# Replacements in an antibody Fv designed against the acyl carrier protein MmaB

The target was the acyl carrier protein MmaB from Mycobacterium marinum. Its modelled binding site was largely helical, with both nonpolar and charged side chains. All structures and binding outcomes described here were predicted by computer, and none was measured in an experiment.

Target sequence: MADPVRQRILLAVCDVLYIDETDLIDGDATDLRDLGLDSVRFVLLMKRLGVDRESELPSRLAENLSIEGWVSELSQSELESPT

Starting Fv: VH: QVQLVQSGAEVKKPGASVKVSCKGSGYDFAWGEIHWVRQAPGQRLEWIGEIFPPIGLTKYNQKFKGRVTLTVDISASTAYMELSSLRSEDTAVYYCARVTVSIDEFYDVIWGQGTLVTVSS VL: DVVMTQSPLSLPVTPGEPASISCRSSQSLLDSSGDTDLNWYLQKPGQSPQLLIYGDSNRASGVPDRFSGSGSGTDFTLKISRVEAEDVGVYYCMQLNFLPYTFGQGTKVEIK

Structure prediction before any mutation:
């Protein structure tokens, strides 16, 4: 099964940074700051991904500014979400 | 209502370092750009640098290359500017300012009250 | 560095009359998207600066409509349609298009 978390992140990143997947020169490990991530784009991405800006999640995402890092954090967050 | 409160005045000798703090309110502090600006007596305002706390993104005026470090403690809602190798010409009032980044909020810039740093032998 | 030049540096005014402050940049203020990031601040006596205008022409929240900004390229103007006593202080322009960000010299507005 394709990873729906990765796909959601990839689509958001490509849309907000005005890039496509071929711009990921290091694949999912590509540093998003090298692709134009800045303050405004980070805020927009948190909104697009539904990240609660008052939670611990933004600081964890900031520890690895890459699709790979964000897939790791957001996949774990979804597994730990109680109903 | 964001308010920025800076640490008190400092007197330093040449060659020392100073660390100025800038405490804001809550979540809105962390989600803005924190800029640092100084004004020496009789001089124009001078931009030192900025930090965006959520991702630690910094930009520095090259004039201060190697002498300034901007940091933030998000849990304390406090930004810091450390300036090293102080010289008499670094005598100035140092301001922090928070610049709105959010696309859902009106753009604004809120300034701290300023911190006088005096460098004298 | 982009040099910002304000004129006049001193502006004595009579309350109720208009005032105009010029700010010129040493190079065109356009970013890669064609946007101009020029701010105007007022520093009232004994206070920190406060934002009046951002993006060359947008009034900040709570700023009276007697303040307006305009300009393009290298030439920018702040206008006060009717000066009030509370408008005294030093006015600064600041460009945010190019690092390092830079300020004008300031224009001191005072009641004559």
């Amino acid at each position: 099964m394709a990873d729906p978390v990765r796909q959601r992140i990839l689509l958001a990143v490509c849309d907000v940074l005005y890039i496509d997947e071929t711009d990921l020169i290091d694949g999912d490990a590509t540093d998003l700051r090298d692709l134009g991530l800045d303050s405004v784009r980070f805020v927009l991405l948190m909104k697009r991904l539904g990240v609660d800006r008052e939670s611990e999640l933004p600081s964890r995402l900031a520890e690895n500014l890459s699709i790979e890092g964000w897939v790791s954090e957001l996949s774990q967050s979804e597994l730990e979400s109680p109903t | 209502q964001v308010q920025l409160v800076q640490s008190g005045a400092e007197v330093k000798k040449p060659g020392a370092s100073v660390k100025v703090s800038c405490k804001g309110s809550g979540y809105d502090f962390a989600w803005g750009e924190i800029h640092w600006v100084r004004q020496a007596p009789g001089q124009r305002l001078e931009w030192i640098g900025e930090i965006f706390p959520p991702i630690g993104l910094t930009k520095y005026n090259q004039k201060f290359k190697g002498r300034v470090t901007l940091t933030v403690d998000i849990s304390a809602s406090t930004a810091y500017m450390e300036l090293s190798s102080l010289r008499s010409e670094d005598t100035a009032v140092y301001y922090c300012a928070r610049v709105t980044v959010s696309i859902d909020e009106f753009y604004d810039v809120i300034w701290g009250q300023g911190t006088l740093v005096t460098v004298s032998s | 560095d982009v040099v910002m030049t304000q004129s006049p540096l001193s502006l004595p005014v009579t309350p109720g009359e208009p005032a105009s402050i010029s700010c010129r940049s040493s190079q065109s203020l356009l970013d890669s998207s064609g946007d101009t990031d020029l701010n105007w601040y007022l520093q009232k006596p004994g206070q920190s600066p406060q934002l009046l205008i951002y993006g060359d022409s947008n009034r900040a929240s709570g700023v009276p409509d007697r303040f307006s900004g305009s300009g393009s390229g290298t030439d920018f103007t702040l206008k006060i349609s009717r000066v009030e006593a509370e408008d005294v202080g030093v006015y600064y322009c600041m460009q945010l298009n190019f690092l390092p960000y830079t300020f004008g010299q300031g224009t001191k507005v005072e009641i004559k």

Residues were numbered sequentially along each chain, not by an antibody scheme. The site included target S39, V40, F42, V43, L44, M46, K47 and P58 in helices, and D38, R53 and L65 in loops. The starting design met it through the three heavy-chain complementarity-determining regions (CDRs).

## Heavy-chain Y27W, W31E and F52R

In CDR-H1, heavy-chain Y27 touched target R53 and E54, while W31 lay against target F42, V43, M46, R53 and P58. Both hydrogen-bonded to R53. Heavy-chain F52 in CDR-H2 contacted target S39 and F42. Combining Y27W, W31E and F52R gave a far poorer predicted binder than the start. The variant could not be placed reliably. Putting charges against a nonpolar patch was a plausible cause, although the replacements were not separated here.

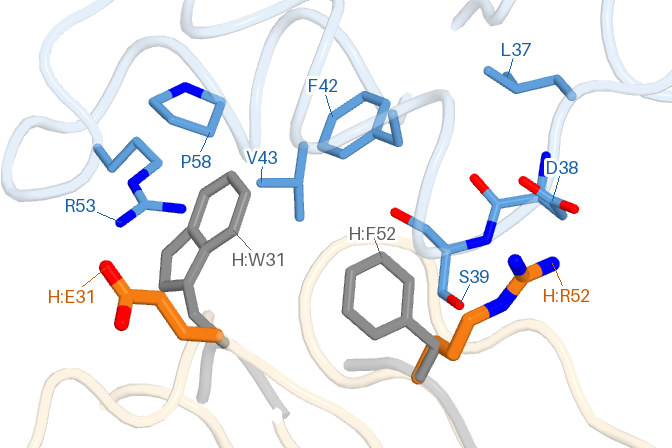
Heavy-chain F52R and W31E overlaid on the earlier pose near target S39, F42 and V43, with old side chains gray, new ones orange and target residues blue. Each close-up shows one of several predicted models, with close polar atoms joined by dashes; the text counts only contacts that most of the models share.

## Heavy-chain W31E

On its own, W31E exchanged the indole covering target F42, V43, M46, R53 and P58 for a carboxylate. Predicted affinity fell sharply, and no dependable binding geometry emerged. Glutamate probably could neither cover this broad surface nor shed its water cheaply there.

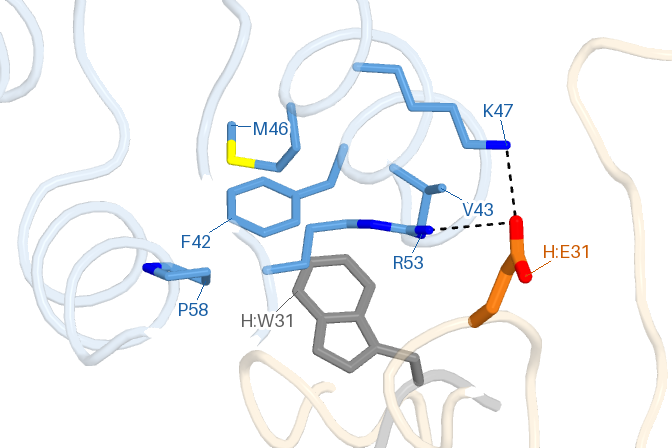
Heavy-chain W31E beside target F42, V43, M46, R53 and P58.

## Heavy-chain W31R, E33N and V101G

This variant combined W31R, at the same patch, with E33N in CDR-H1 and V101G in CDR-H3. Heavy-chain E33 had hydrogen-bonded to target S39, and V101 had touched target S39, V40 and V43. The result was a predicted loss, with the binder's placement uncertain. Removing two nonpolar side chains may have been responsible.

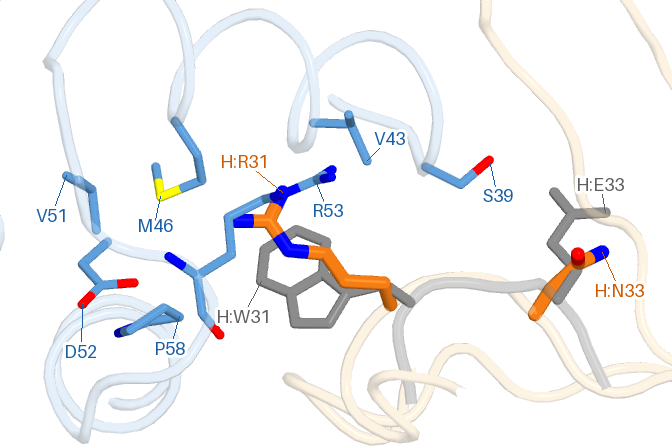
Heavy-chain W31R and E33N overlaid on the earlier pose near target S39, V43, M46 and R53.

## Heavy-chain W31A, E33Q and P54V

W31A cut the indole back to a methyl group, E33Q neutralised the partner of target S39, and P54V replaced a CDR-H2 proline resting on target F42. A large predicted loss followed, and the modelled complex was too uncertain to interpret. Every variant lacking heavy-chain W31 thus fared worse, consistent with a need for its large ring.

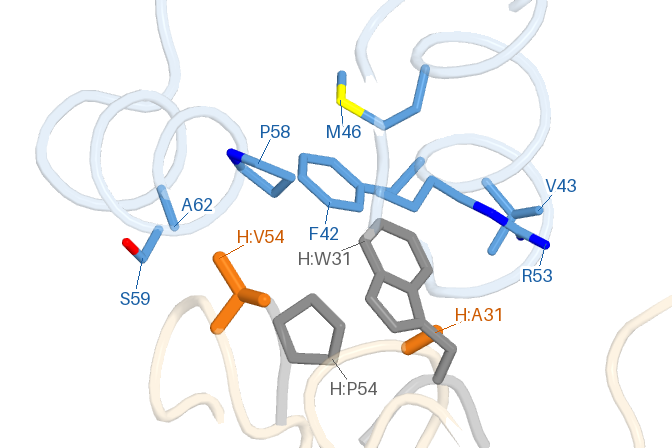
Heavy-chain W31A and P54V overlaid on the earlier pose near target F42, M46 and P58.

## Heavy-chain Y27M, E33G and I103R

These replacements altered heavy-chain Y27, beside target R53 and E54; E33, bonded to target S39; and I103 in CDR-H3, against target L44. Predicted affinity was about unchanged, so the start remained the best design so far.

The binder shifted. Heavy-chain M27 had no stable contact, G33 only grazed target S39, and W31 lost its packing against target V43, M46 and R53. New interactions may have compensated: heavy-chain R103 formed a salt bridge with target E54, while heavy-chain I55 gained contact with target D38 and a backbone hydrogen bond to target R33.

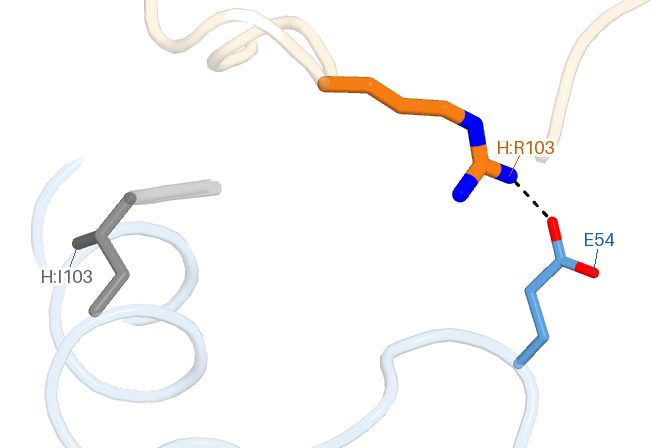
Heavy-chain I103R near target E54, with the earlier binder overlaid on the new pose.

## Heavy-chain G32Y, G56R and F106P

G32Y, G56R and F106P changed one residue in each heavy-chain CDR, none in sustained contact with the target. The variant was a better predicted binder, and all three replacements were carried forward. The new side chains also made no lasting contact. Heavy-chain F52 gained target V43, while heavy-chain V101 lost target S39 and V43, which did not clearly explain the gain. Removing glycines and adding proline may have stiffened the loops, but no single replacement could be credited.

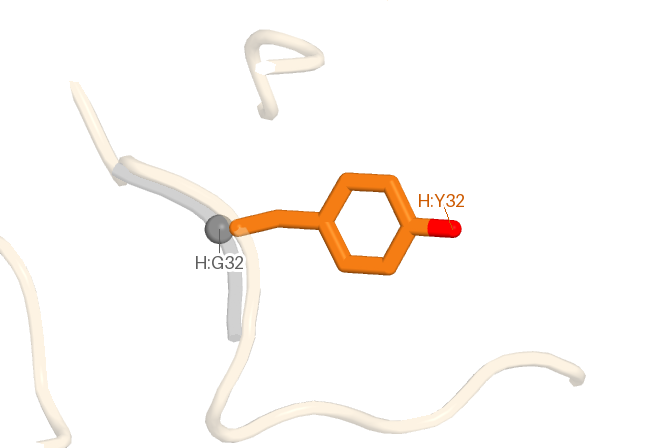
Heavy-chain G32Y, with no target residue near enough to be shown.

## Heavy-chain V109F with light-chain S33D and L99S

Heavy-chain V109F (CDR-H3) accompanied light-chain S33D (CDR-L1) and L99S (CDR-L3), all at positions without persistent target contacts. Predicted binding stayed level with the best design so far, and the replacements were not kept. Light-chain D33 formed a salt bridge with target R41, which either added little or was offset by the other changes.

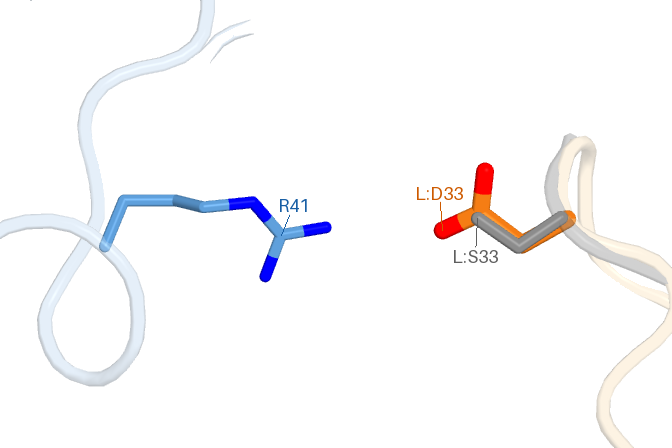
Light-chain S33D beside target R41.

## Heavy-chain L57N

L57N put an amide in place of the CDR-H2 leucine lying against target D38. Predicted affinity fell. The asparagine only brushed target L37 and D38, and heavy-chain I55 traded contact with target A62 for D38. Leucine probably filled this edge of the site more closely.

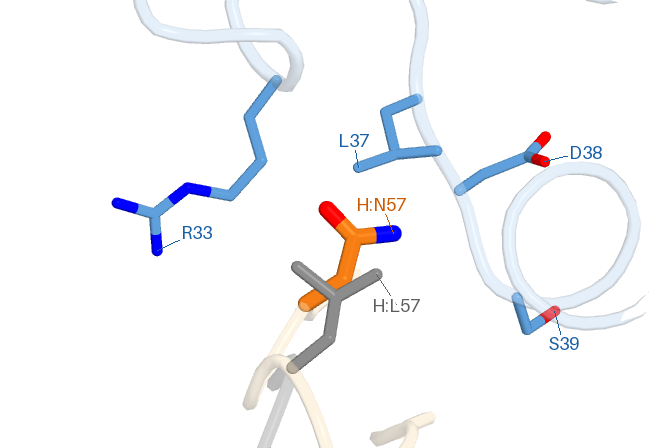
Heavy-chain L57N near target R33, L37, D38 and S39.

## Heavy-chain F52L

F52L removed the ring that now contacted target S39, F42 and V43, while keeping the position nonpolar. This variant was a much poorer predicted binder and had no reliable placement. Hydrophobicity alone appeared insufficient, perhaps because branched leucine lacked the reach and flat face of phenylalanine.

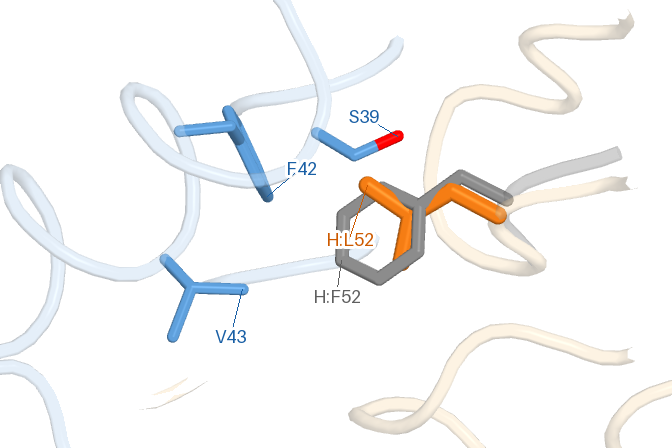
Heavy-chain F52L beside target S39, F42 and V43.

## Heavy-chain I55W

I55W enlarged a CDR-H2 side chain nestled against target F42, A62 and L65. The predicted loss was large. No trustworthy contacts could be assigned, but the indole may have been too bulky for the space that isoleucine occupied.

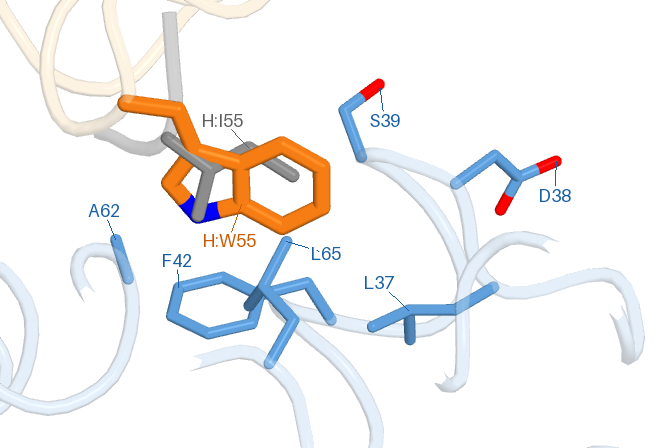
Heavy-chain I55W near target F42, A62 and L65.

## Heavy-chain S102V

Heavy-chain S102 in CDR-H3 made only glancing contact with target V43. Replacing it with valine produced a poorer predicted binder. The valine merely skimmed target V43 and R53, while heavy-chain V101 regained target S39 and heavy-chain F52 lost target V43. A nonpolar group seemed to offer little so near an arginine.

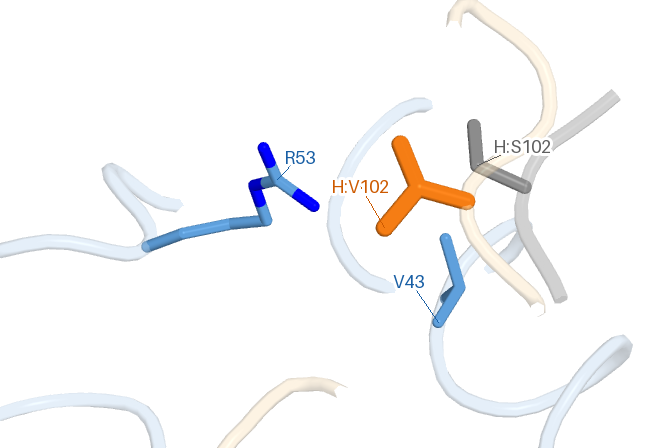
Heavy-chain S102V near target V43 and R53.

## Heavy-chain E33N

E33N alone shortened and neutralised the residue hydrogen-bonded to target S39. It made no clear difference to predicted affinity and was not retained. Asparagine preserved the bond, and heavy-chain V101 regained target S39 and V43. The negative charge therefore appeared dispensable.

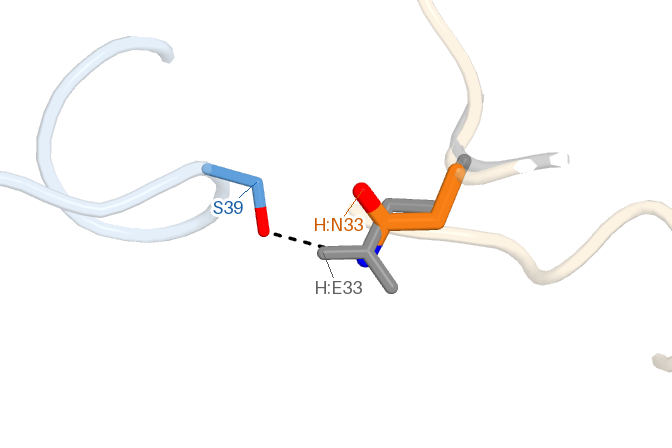
Heavy-chain E33N beside target S39.

## Heavy-chain S102D

S102D substituted aspartate for the serine at the fringe of target V43. Predicted affinity rose sharply, and the variant became the best design so far. Aspartate settled against target V43 and formed salt bridges with target K47 and R53. Contacts of heavy-chain V101 and F52 changed just as with S102V, so charge pairing was the likely source of the gain.

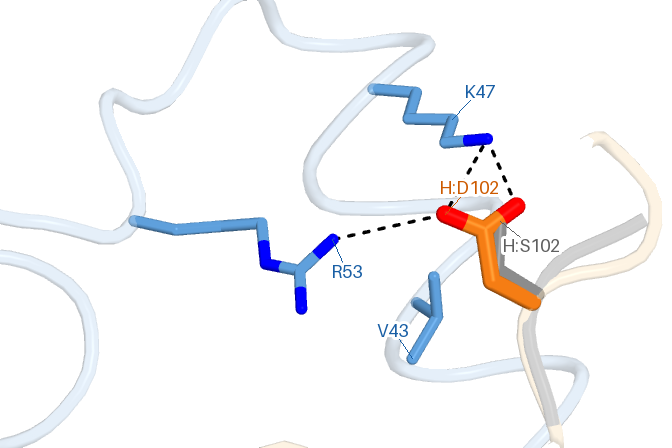
Heavy-chain S102D with target V43, K47 and R53.

## Heavy-chain F52Y

F52Y added a hydroxyl to the ring resting on target S39 and F42. This brought a predicted loss. Tyrosine touched the same residues, so the contacts did not explain it. Partial burial of the polar hydroxyl was one possible cost.

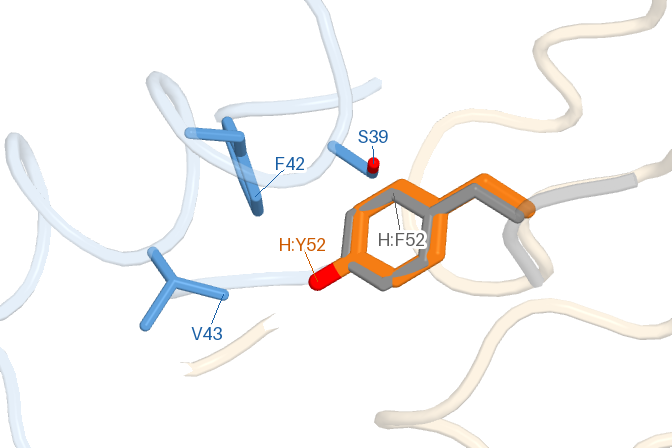
Heavy-chain F52Y beside target S39, F42 and V43.

## Heavy-chain P54M

In the best design so far, heavy-chain P54 only lightly touched target F42 and A62. P54M yielded a predicted gain and was kept. Methionine lay against target F42 and P58, suggesting that its longer, flexible side chain reached nonpolar surface that proline had left uncovered.

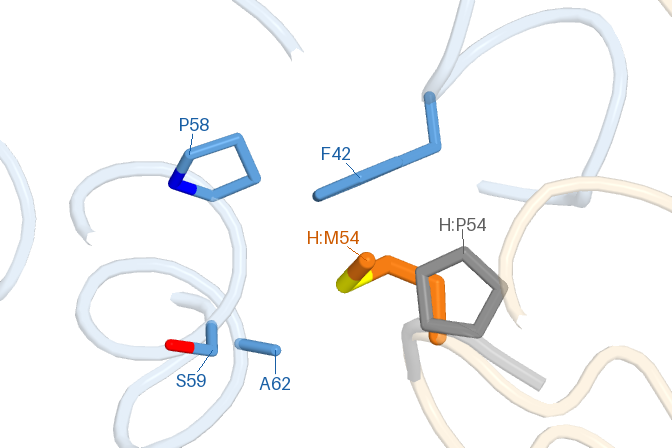
Heavy-chain P54M near target F42, P58, S59 and A62.

## The design with heavy-chain G32Y, P54M, G56R, S102D and F106P

The best design overall carried these five replacements. It was a far better predicted binder than the start, and its interface was modelled with confidence.

Final Fv: VH: QVQLVQSGAEVKKPGASVKVSCKGSGYDFAWYEIHWVRQAPGQRLEWIGEIFPMIRLTKYNQKFKGRVTLTVDISASTAYMELSSLRSEDTAVYYCARVTVDIDEPYDVIWGQGTLVTVSS VL: DVVMTQSPLSLPVTPGEPASISCRSSQSLLDSSGDTDLNWYLQKPGQSPQLLIYGDSNRASGVPDRFSGSGSGTDFTLKISRVEAEDVGVYYCMQLNFLPYTFGQGTKVEIK

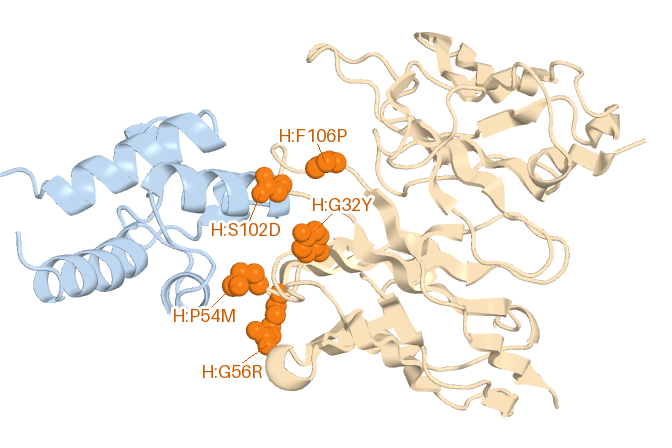
The final complex, with the target pale blue, the binder pale orange and side chains that differ from the start as orange spheres.

The predictions favored nonpolar coverage around target F42 by the heavy chain: tryptophan at 31, phenylalanine at 52, methionine at 54 and isoleucine at 55. Heavy-chain L57, V101 and I103 extended this coverage to target D38, V40 and L44, respectively. Acidic residues suited the basic edge, where heavy-chain D102 paired with target K47 and R53, and heavy-chain D104 with K47. Either glutamate or asparagine at heavy-chain 33 supplied the hydrogen bond to target S39, and heavy-chain Y32, R56 and P106 were favored as a group.

On the heavy chain, the predictions argued against removing the ring at 31, using leucine or tyrosine at 52, enlarging 55 to tryptophan, and placing asparagine at 57 or valine at 102.